# Side-chain swaps in a minibinder against a Clostridioides helix-turn-helix protein

The target was a helix-turn-helix domain protein from Clostridioides.

Target sequence: MKLKEVTPFGKILRKIRIDNDETLKDMSEKFNVTSSHLSAVETGKRSIPKQWQDIIVKEYNLNENETNQLKKSILHSATEVKINTIDLNKDEKELVFAFASRFKHLNSQDKEEIKSILKKIDSKEFSGFPTRND

Starting binder sequence: SKYKRMVDKLYYLAGILGDYEDQLSPEQVRRIMRLIAEGKDVIRAYLAGEIDEETAFRRFQEVLAQ

A model of the two together, with the target as the first chain:
């Protein structure tokens, strides 16, 4: 049988269902949605509701590593990232725009420098980068 | 690797449930759930060092053949 193509998030949900001996229907009931709605989210036809990250962590008792993998899967399933610039001054708005518009043209060395700067922030609120190597 | 092939097969079986559960009989769903559970136990034994990868792969194929 031919499977539907799923997002990275959809793959994590299938892993969680395997780990917890659940069907799609079982999981959909925990989110209070239909199986069809959950399937649409897994295939990327619907966006991932923001509250689902916390629901999954709580309902499936995810540890720190599993939570980080979930956060990465949500990020990798997104097609865009929005940065609210209303509180930024003109120079900061220009910097954010330049970063966003030129990001895909950065070489590997530039990207590693950016990662280093971001790691210095050491914020538990910041997510979406690969796991620590320590 | 044979480990990755076993894990990929579990994901495939879970995908069948995700894509086709409403087209499967309750007995077919239970059978697929049993295959997943038995396959998980083989992988657990391998990861615990109780059996080597070659033995685990052979037992995993036997699970799928039921």
């Amino acid at each position: 049988m031919k499977l539907k193509e799923v997002t990275p998030f959809g793959k994590i949900l299938r892993k969680i269902r395997i780990d917890n001996d659940e069907t799609l229907k079982d999981m959909s009931e925990k989110f209070n949605v239909t199986s069809s709605h959950l399937s649409a989210v897994e295939t990327g036809k619907r966006s991932i509701p923001k509250q689902w990250q916390d629901i999954i962590v709580k309902e499936y008792n995810l540890n720190e590593n599993e939570t980080n993998q979930l956060k990465k899967s949500i990020l990798h399933s997104a097609t865009e990232v929005k940065i609210n610039t209303i509180d930024l001054n003109k120079d900061e708005k220009e910097l954010v725009f330049a970063f966003a518009s030129r990001f895909k043209h950065l070489n590997s060395q530039d990207k590693e420098e950016i990662k280093s700067i971001l790691k210095k922030i050491d914020s538990k609120e910041f997510s979406g980068f690969p796991t620590r190597n320590d | 690797s044979k480990y990755k092939r076993m894990v990929d097969k579990l994901y495939y079986l879970a995908g069948i449930l995700g894509d086709y559960e409403d087209q499967l009989s309750p007995e077919q769903v239970r059978r697929i759930m049993r295959l997943i559970a038995e396959g998980k136990d083989v992988i657990r034994a391998y990861l615990a060092g109780e059996i080597d990868e070659e033995t685990a792969f052979r037992r995993f194929q036997e699970v799928l053949a039921q």

All structures and binding outcomes here were predicted from models of the interface, not measured.

## The helix faces along target Ile18, Asp21 and the N-terminus

The first step changed binder tyrosine 11 to aspartate and alanine 14 to glycine, both in helix 1. Tyr11 had rested against target Lys15 and Ile18, and Ala14 against the same isoleucine. The variant ranked lower than the starting design, which remained the reference, meaning the best design so far. No reliable complex emerged. Lost nonpolar surface or a helix loosened by glycine could have been responsible.

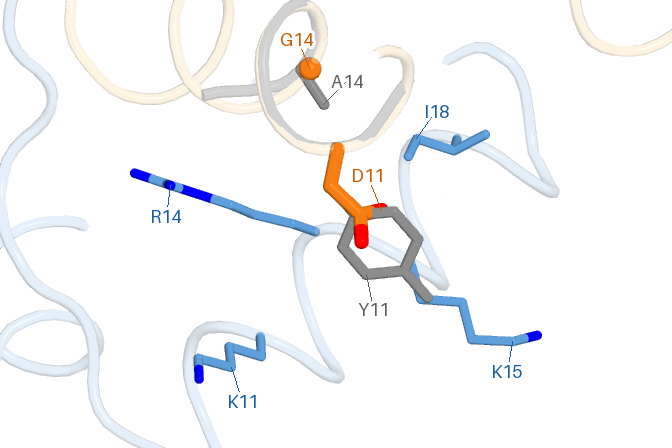
Tyrosine 11 to aspartate and alanine 14 to glycine, overlaid on the earlier pose, with old side chains gray, new ones orange, and target Lys11, Arg14, Lys15 and Ile18 blue. Dashes in these pictures mark polar contacts in a single prediction; some don't hold up in repeat predictions, and the text doesn't count them.

In helix 2, binder lysine 40 was changed to leucine. The lysine had touched target Ile18, hydrogen-bonded to its backbone and formed a salt bridge with target Asp21. The swap was predicted to weaken binding and was dropped. The binder's placement became uncertain, probably because leucine could supply neither the hydrogen bond nor the positive charge.

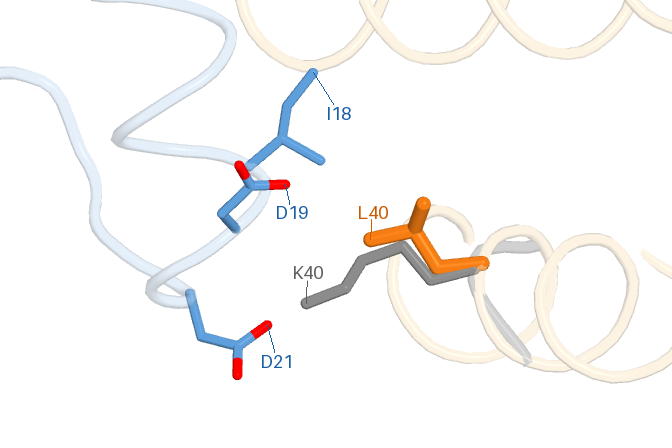
Lysine 40 to leucine, overlaid on the earlier pose, with target Ile18, Asp19 and Asp21.

The next swap took binder valine 29 to tyrosine, at a helix 2 site that had only grazed target Thr23. It was computed to be unfavorable, so valine stayed. No dependable pose was available to show why, although a large ring may have been hard to fit at this edge of the interface.

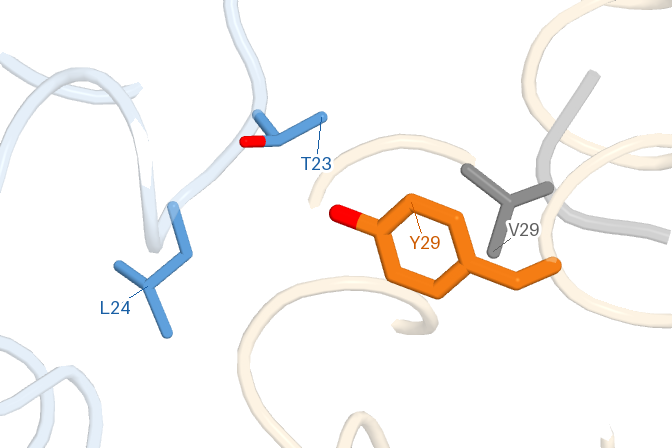
Valine 29 to tyrosine, with target Thr23 and Leu24.

Back in helix 1, binder tyrosine 12 went to phenylalanine and isoleucine 16 to leucine. Tyr12 had hydrogen-bonded to the backbone of target Met1 and touched Leu3, while Ile16 lay against both. The pair ranked lower and was discarded. The model could not settle on a binding mode. Though conservative, the swaps removed a hydroxyl and moved a side-chain branch, and either might have spoiled the fit.

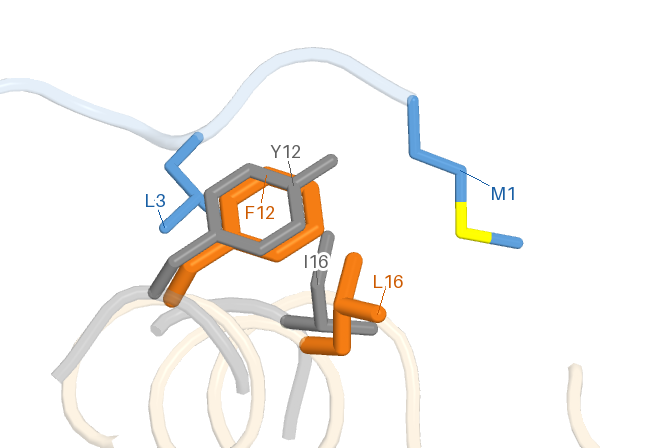
Tyrosine 12 to phenylalanine and isoleucine 16 to leucine, with target Met1 and Leu3.

Binder methionine 33, which stretched from helix 2 across target Asp21, Glu22 and Thr23, was changed to asparagine. This was predicted to be damaging, and methionine was retained. The complex was poorly defined. Even polar residues offer carbon surfaces for packing, and asparagine was probably less able to cover them than a long, flexible chain.

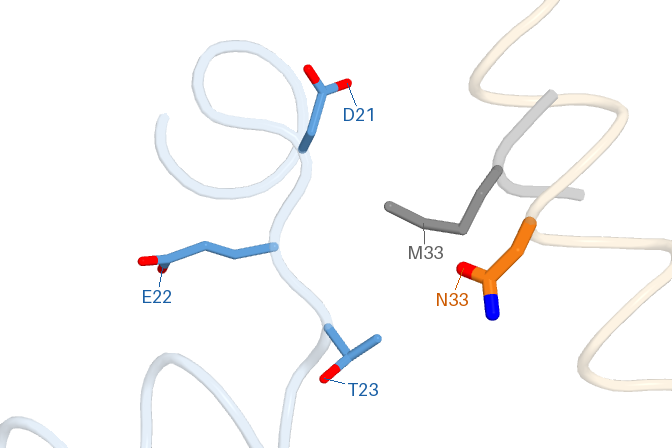
Methionine 33 to asparagine, with target Asp21, Glu22 and Thr23.

One turn along, binder alanine 37 was changed to arginine. The alanine had made no lasting contact with the target. The variant ranked far higher and became the reference. Arg37 lay against target Asp21, and binder Ile36 now met target Ile18, although binder Glu21 lost its hydrogen bond to target Thr23. Longer reach and positive charge near an acidic patch plausibly helped, though Arg37 formed no modeled salt bridge.

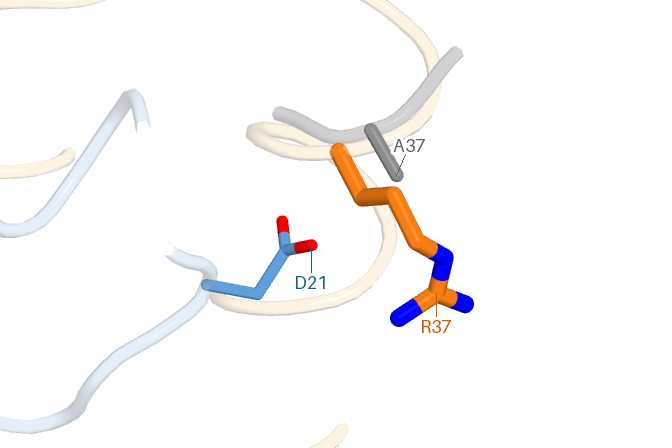
Alanine 37 to arginine, with target Asp21.

## The center of the interface, around target Arg14 and Arg17

With Arg37 carried forward, binder glycine 18 in helix 1 was changed to tryptophan. The glycine's backbone had hydrogen-bonded to target Ser39. The swap was predicted to weaken binding greatly and was rejected. No credible pose was found, suggesting that so bulky a ring did not fit where the helix approached the target closely.

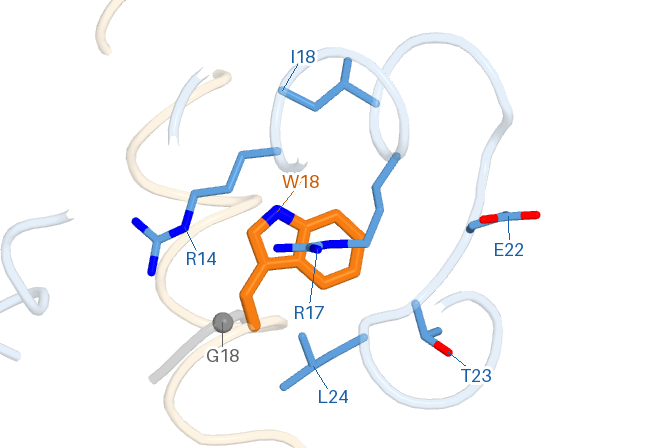
Glycine 18 to tryptophan, with target Arg14, Arg17, Ile18 and Leu24.

Another step changed binder glycine 18 to valine and aspartate 19 to leucine. Asp19 had touched target Leu3 and Lys4, hydrogen-bonded to the Lys4 backbone and formed a salt bridge with target Arg14. The variant ranked far lower, leaving the reference unchanged. It could not be placed reliably. Both new side chains were nonpolar, a likely mismatch for this charged surface, but their effects could not be separated.

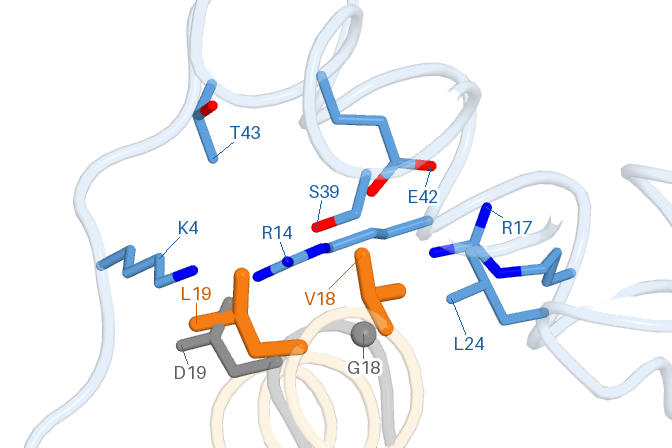
Glycine 18 to valine and aspartate 19 to leucine, overlaid on the earlier pose, with target Lys4, Arg14, Arg17 and Ser39.

Nearby, binder leucine 17, which only brushed target Leu24, was changed to arginine. This was computed to be strongly unfavorable, and leucine stayed. The bound arrangement was unresolved, and the light original contact did not explain so large an effect. Repulsion from target Arg17 or disturbed packing within the binder may have contributed.

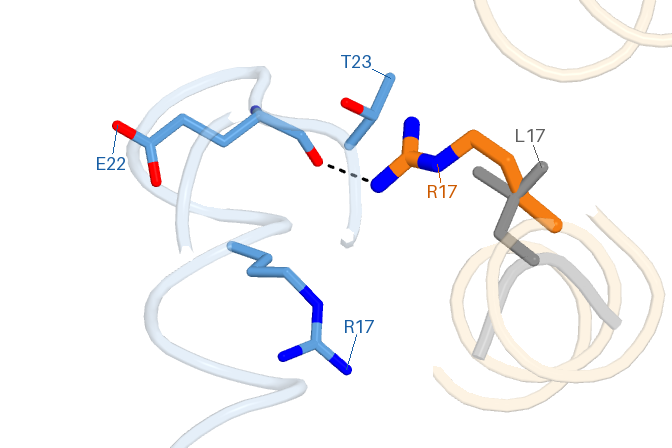
Leucine 17 to arginine, with target Arg17, Glu22 and Thr23.

The following step changed binder glycine 18 to aspartate and lysine 40 to arginine. Gly18 had made its backbone hydrogen bond to target Ser39. Lys40 had touched target Ile18, hydrogen-bonded to the backbone of target Ile18 and Asp19, and paired with Asp21. Together the swaps were predicted to strengthen binding, and both entered the reference.

Binder Asp18 lay against target Arg14 and formed salt bridges with it and Arg17, despite the like charge of target Glu42 nearby. Arg40 kept the lysine's contacts except the bond to target Asp19. Binder Tyr11 and Ala14 also reached target Arg14, while binder Asp19 lost its bridge to that arginine and Arg37 left target Asp21. A small acid meeting the target's arginines seemed the likeliest benefit, but neither swap was tested alone.

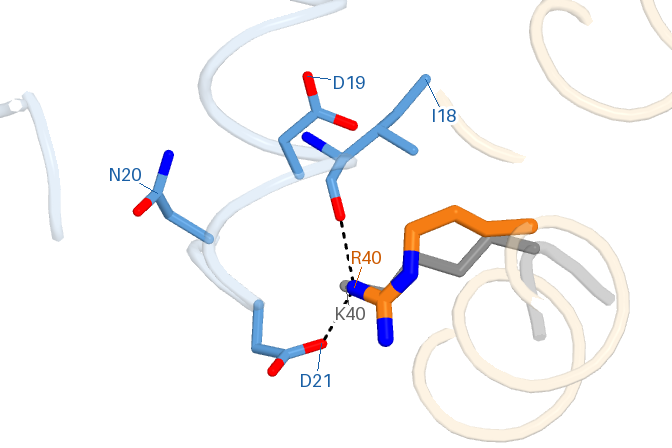
Lysine 40 to arginine, with target Ile18, Asp19, Asn20 and Asp21.

Binder alanine 14 was then changed to tryptophan and aspartate 18 to leucine. Ala14 had nestled against target Arg14 and Ile18, and Asp18 had bridged target Arg14 and Arg17. The combination was predicted to be severely damaging and was dropped. It yielded no trustworthy complex. Leucine could not form salt bridges, and tryptophan may have overfilled a space suited to a methyl group.

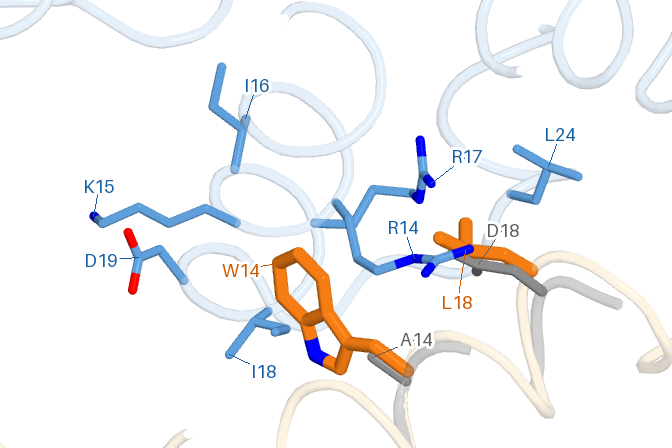
Alanine 14 to tryptophan and aspartate 18 to leucine, overlaid on the earlier pose, with target Arg14, Lys15, Arg17 and Ile18.

## The flanks of the interface and the target's acidic patch

In helix 2, binder arginine 31, which had no persistent partner on the target, was changed to tyrosine. The swap was predicted to be tolerated, ranking about level with the reference, and was not adopted. Tyr31 likewise made no regular contact, consistent with a position outside the binding surface.

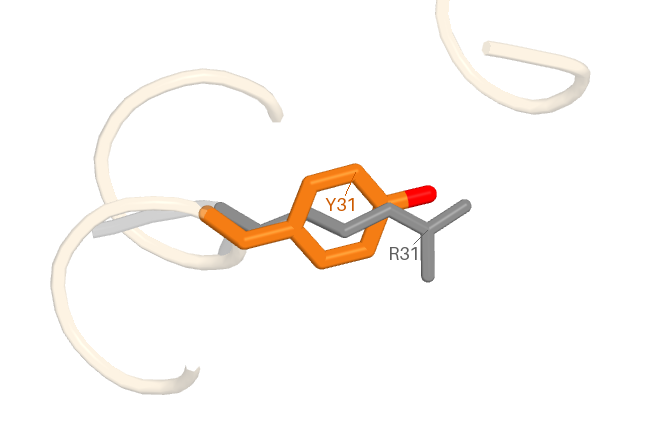
Arginine 31 to tyrosine, with no target residue close enough to draw.

In helix 1, binder leucine 10 went to phenylalanine and aspartate 19 to glutamate. Leu10 had touched target Ile18, while Asp19 had leaned on target Lys4 and hydrogen-bonded to its backbone. The variant ranked lower and was set aside.

Both new residues kept those contacts, Glu19 added target Leu3, and binder Glu21 gained hydrogen bonds to target Thr23 and the Lys25 backbone. However, binder Tyr11 lost target Lys11 and Arg14, and binder Ala14 lost target Ile18. The larger side chains may have shifted the helix, costing more in packing than the new bonds returned.

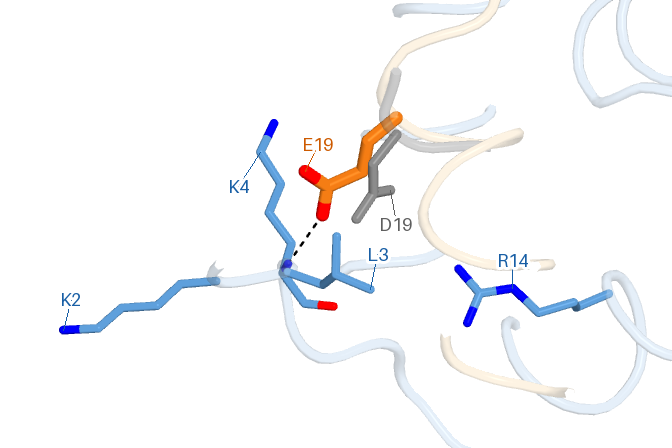
Aspartate 19 to glutamate, with target Lys2, Leu3, Lys4 and Arg14.

The next step combined binder glutamate 27 to alanine with arginine 31 to tyrosine. Neither helix 2 residue had consistently engaged the target. The variant ranked about the same, and the reference stood. The replacements made no stable contacts either, suggesting that these charges mattered little to the interface.

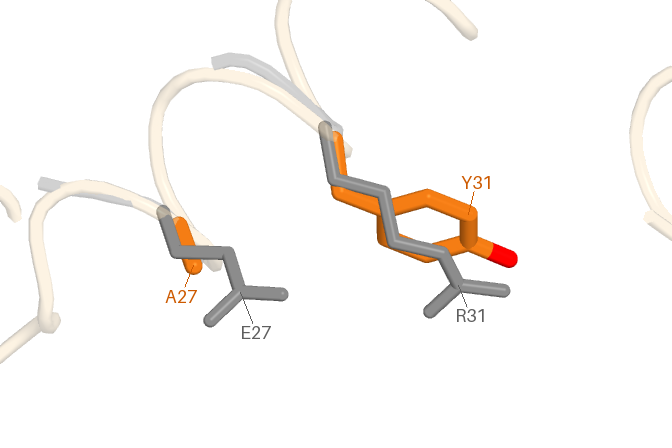
Glutamate 27 to alanine and arginine 31 to tyrosine, with no target residue close enough to draw.

Binder alanine 14 was changed to valine together with arginine 40 to glutamate. Ala14 had touched target Arg14 and Ile18, while Arg40 had engaged Ile18, its backbone and target Asp21. The pair was computed to be highly unfavorable and was rejected. No convincing pose remained. Glutamate probably replaced attraction to Asp21 with repulsion, and branched valine may have added crowding.

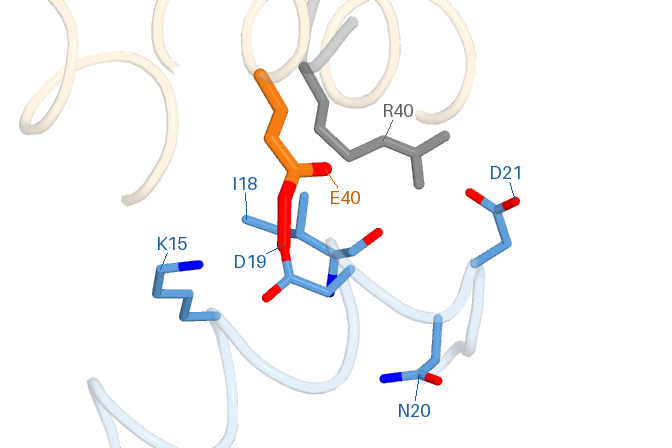
Arginine 40 to glutamate, with target Lys15, Ile18, Asp19, Asn20 and Asp21.

Binder methionine 33, still spanning target Asp21, Glu22 and Thr23, was changed to histidine. The swap was predicted to weaken binding and was not kept. His33 merely skimmed target Thr23, and binder Glu21 lost its packing there. Binder Tyr20 gained contact with target Lys2, and binder Arg44 hydrogen-bonded to the backbone of target Asp19. Like asparagine, histidine apparently could not follow this surface as methionine did.

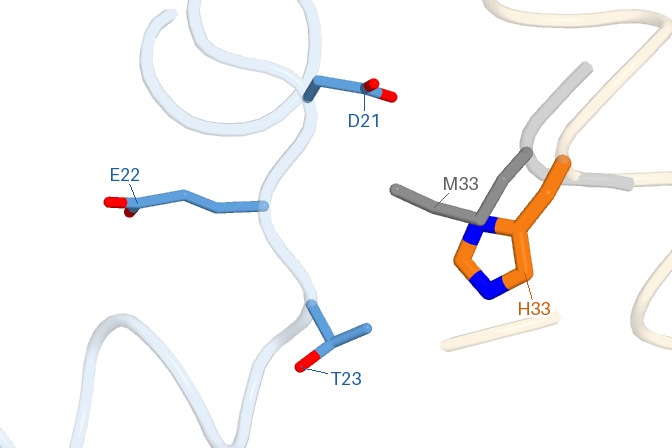
Methionine 33 to histidine, with target Asp21, Glu22 and Thr23.

## The binder's loop and the adjoining end of helix 1

Binder leucine 24, in the loop, was changed to methionine, and isoleucine 32, in helix 2, to tyrosine. Neither had maintained contact with the target. The pair was predicted to be advantageous and became part of the reference. The new residues also lacked lasting target contacts, but binder Glu21 regained its hydrogen bond to target Thr23. The contacts offered no direct explanation, although either swap might have adjusted the binder's internal packing.

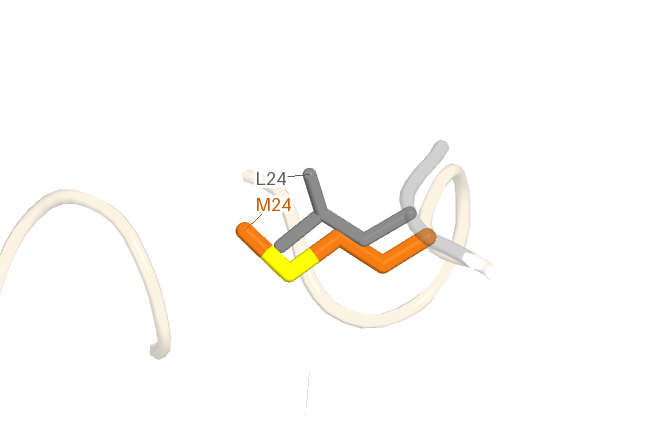
Leucine 24 to methionine, with the old binder overlaid on the new pose and no target residue close enough to draw.

Binder leucine 10 was next changed to tyrosine and tyrosine 20 to glutamine. Leu10 had touched target Ile18, while Tyr20 had rested on target Met1 and hydrogen-bonded to the Lys2 backbone. The variant ranked far lower and was discarded. Tyr10 still met Ile18 and Gln20 still met Met1, but the backbone bond disappeared. Binder Tyr11 also lost its packing against target Lys11, as did binder Asp18 against target Arg14. Shorter reach at position 20, extra bulk at position 10, or both could have been responsible.

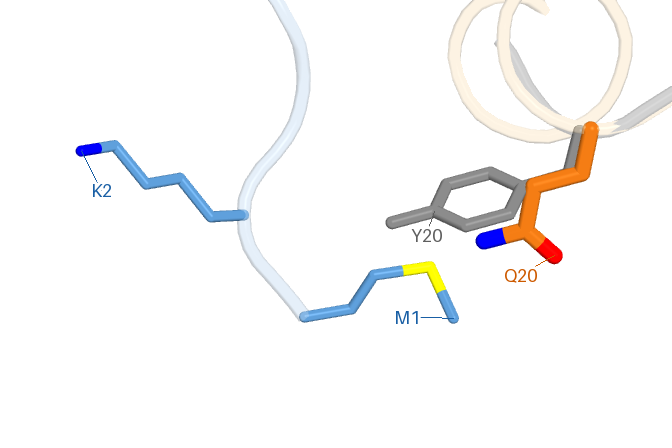
Tyrosine 20 to glutamine, with target Met1 and Lys2.

Another step changed binder aspartate 18 to lysine and glutamate 21 to proline. Asp18 had paired with target Arg14 and Arg17, while Glu21 had touched target Thr23 and hydrogen-bonded to it and the Lys25 backbone. The swaps were predicted to weaken binding sharply and were rejected. The model gave no clear placement. Lysine probably repelled the arginines, while proline could not make glutamate's hydrogen bonds and may have distorted the helix.

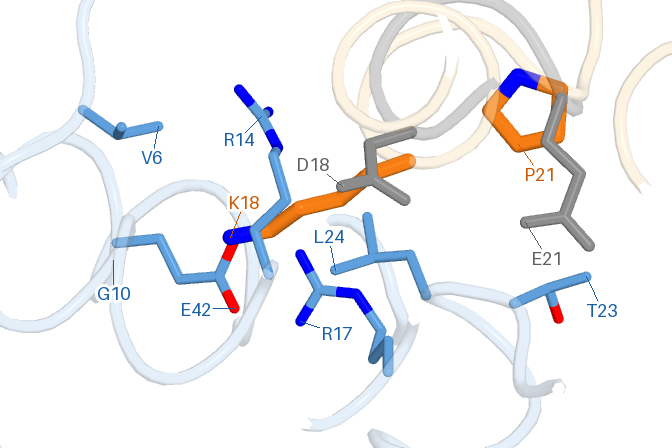
Aspartate 18 to lysine and glutamate 21 to proline, overlaid on the earlier pose, with target Arg14, Arg17, Thr23 and Glu42.

## The interface as a whole

The best design carried glycine 18 to aspartate, leucine 24 to methionine, isoleucine 32 to tyrosine, alanine 37 to arginine and lysine 40 to arginine. It ranked far higher than the start, and its interface was modeled with confidence.

Final binder sequence: SKYKRMVDKLYYLAGILDDYEDQMSPEQVRRYMRLIREGRDVIRAYLAGEIDEETAFRRFQEVLAQ

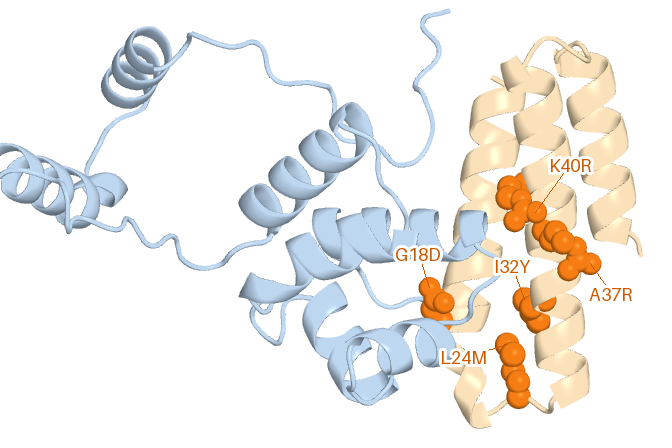
The final complex, with the target pale blue, the binder pale orange and side chains that differ from the start as orange spheres.

On helix 1, the predictions favored a small acid at binder position 18, facing target Arg14 and Arg17. Beside it, binder Leu10, Tyr11 and a compact Ala14 covered the target helix from Lys11 to Ile18. Binder Tyr12, Ile16, Asp19 and Tyr20 met the target's N-terminus through packing and backbone hydrogen bonds, while binder Glu21 bonded to target Thr23 and Lys25. Most of these preferences came from paired swaps, so individual contributions remained uncertain.

On helix 2, the predictions favored a flexible methionine at position 33 and long, positive side chains at 37 and 40, near target Asp21. Binder Ile36 added packing against target Ile18, and binder Arg44 formed a salt bridge with target Asp19. Positions 27 and 31 tolerated the swaps tried. The predictions argued against aromatic bulk at 10, 14, 18 and 29, arginine at 17, asparagine or histidine at 33, proline at 21, and removing or reversing the charge at 18 or 40.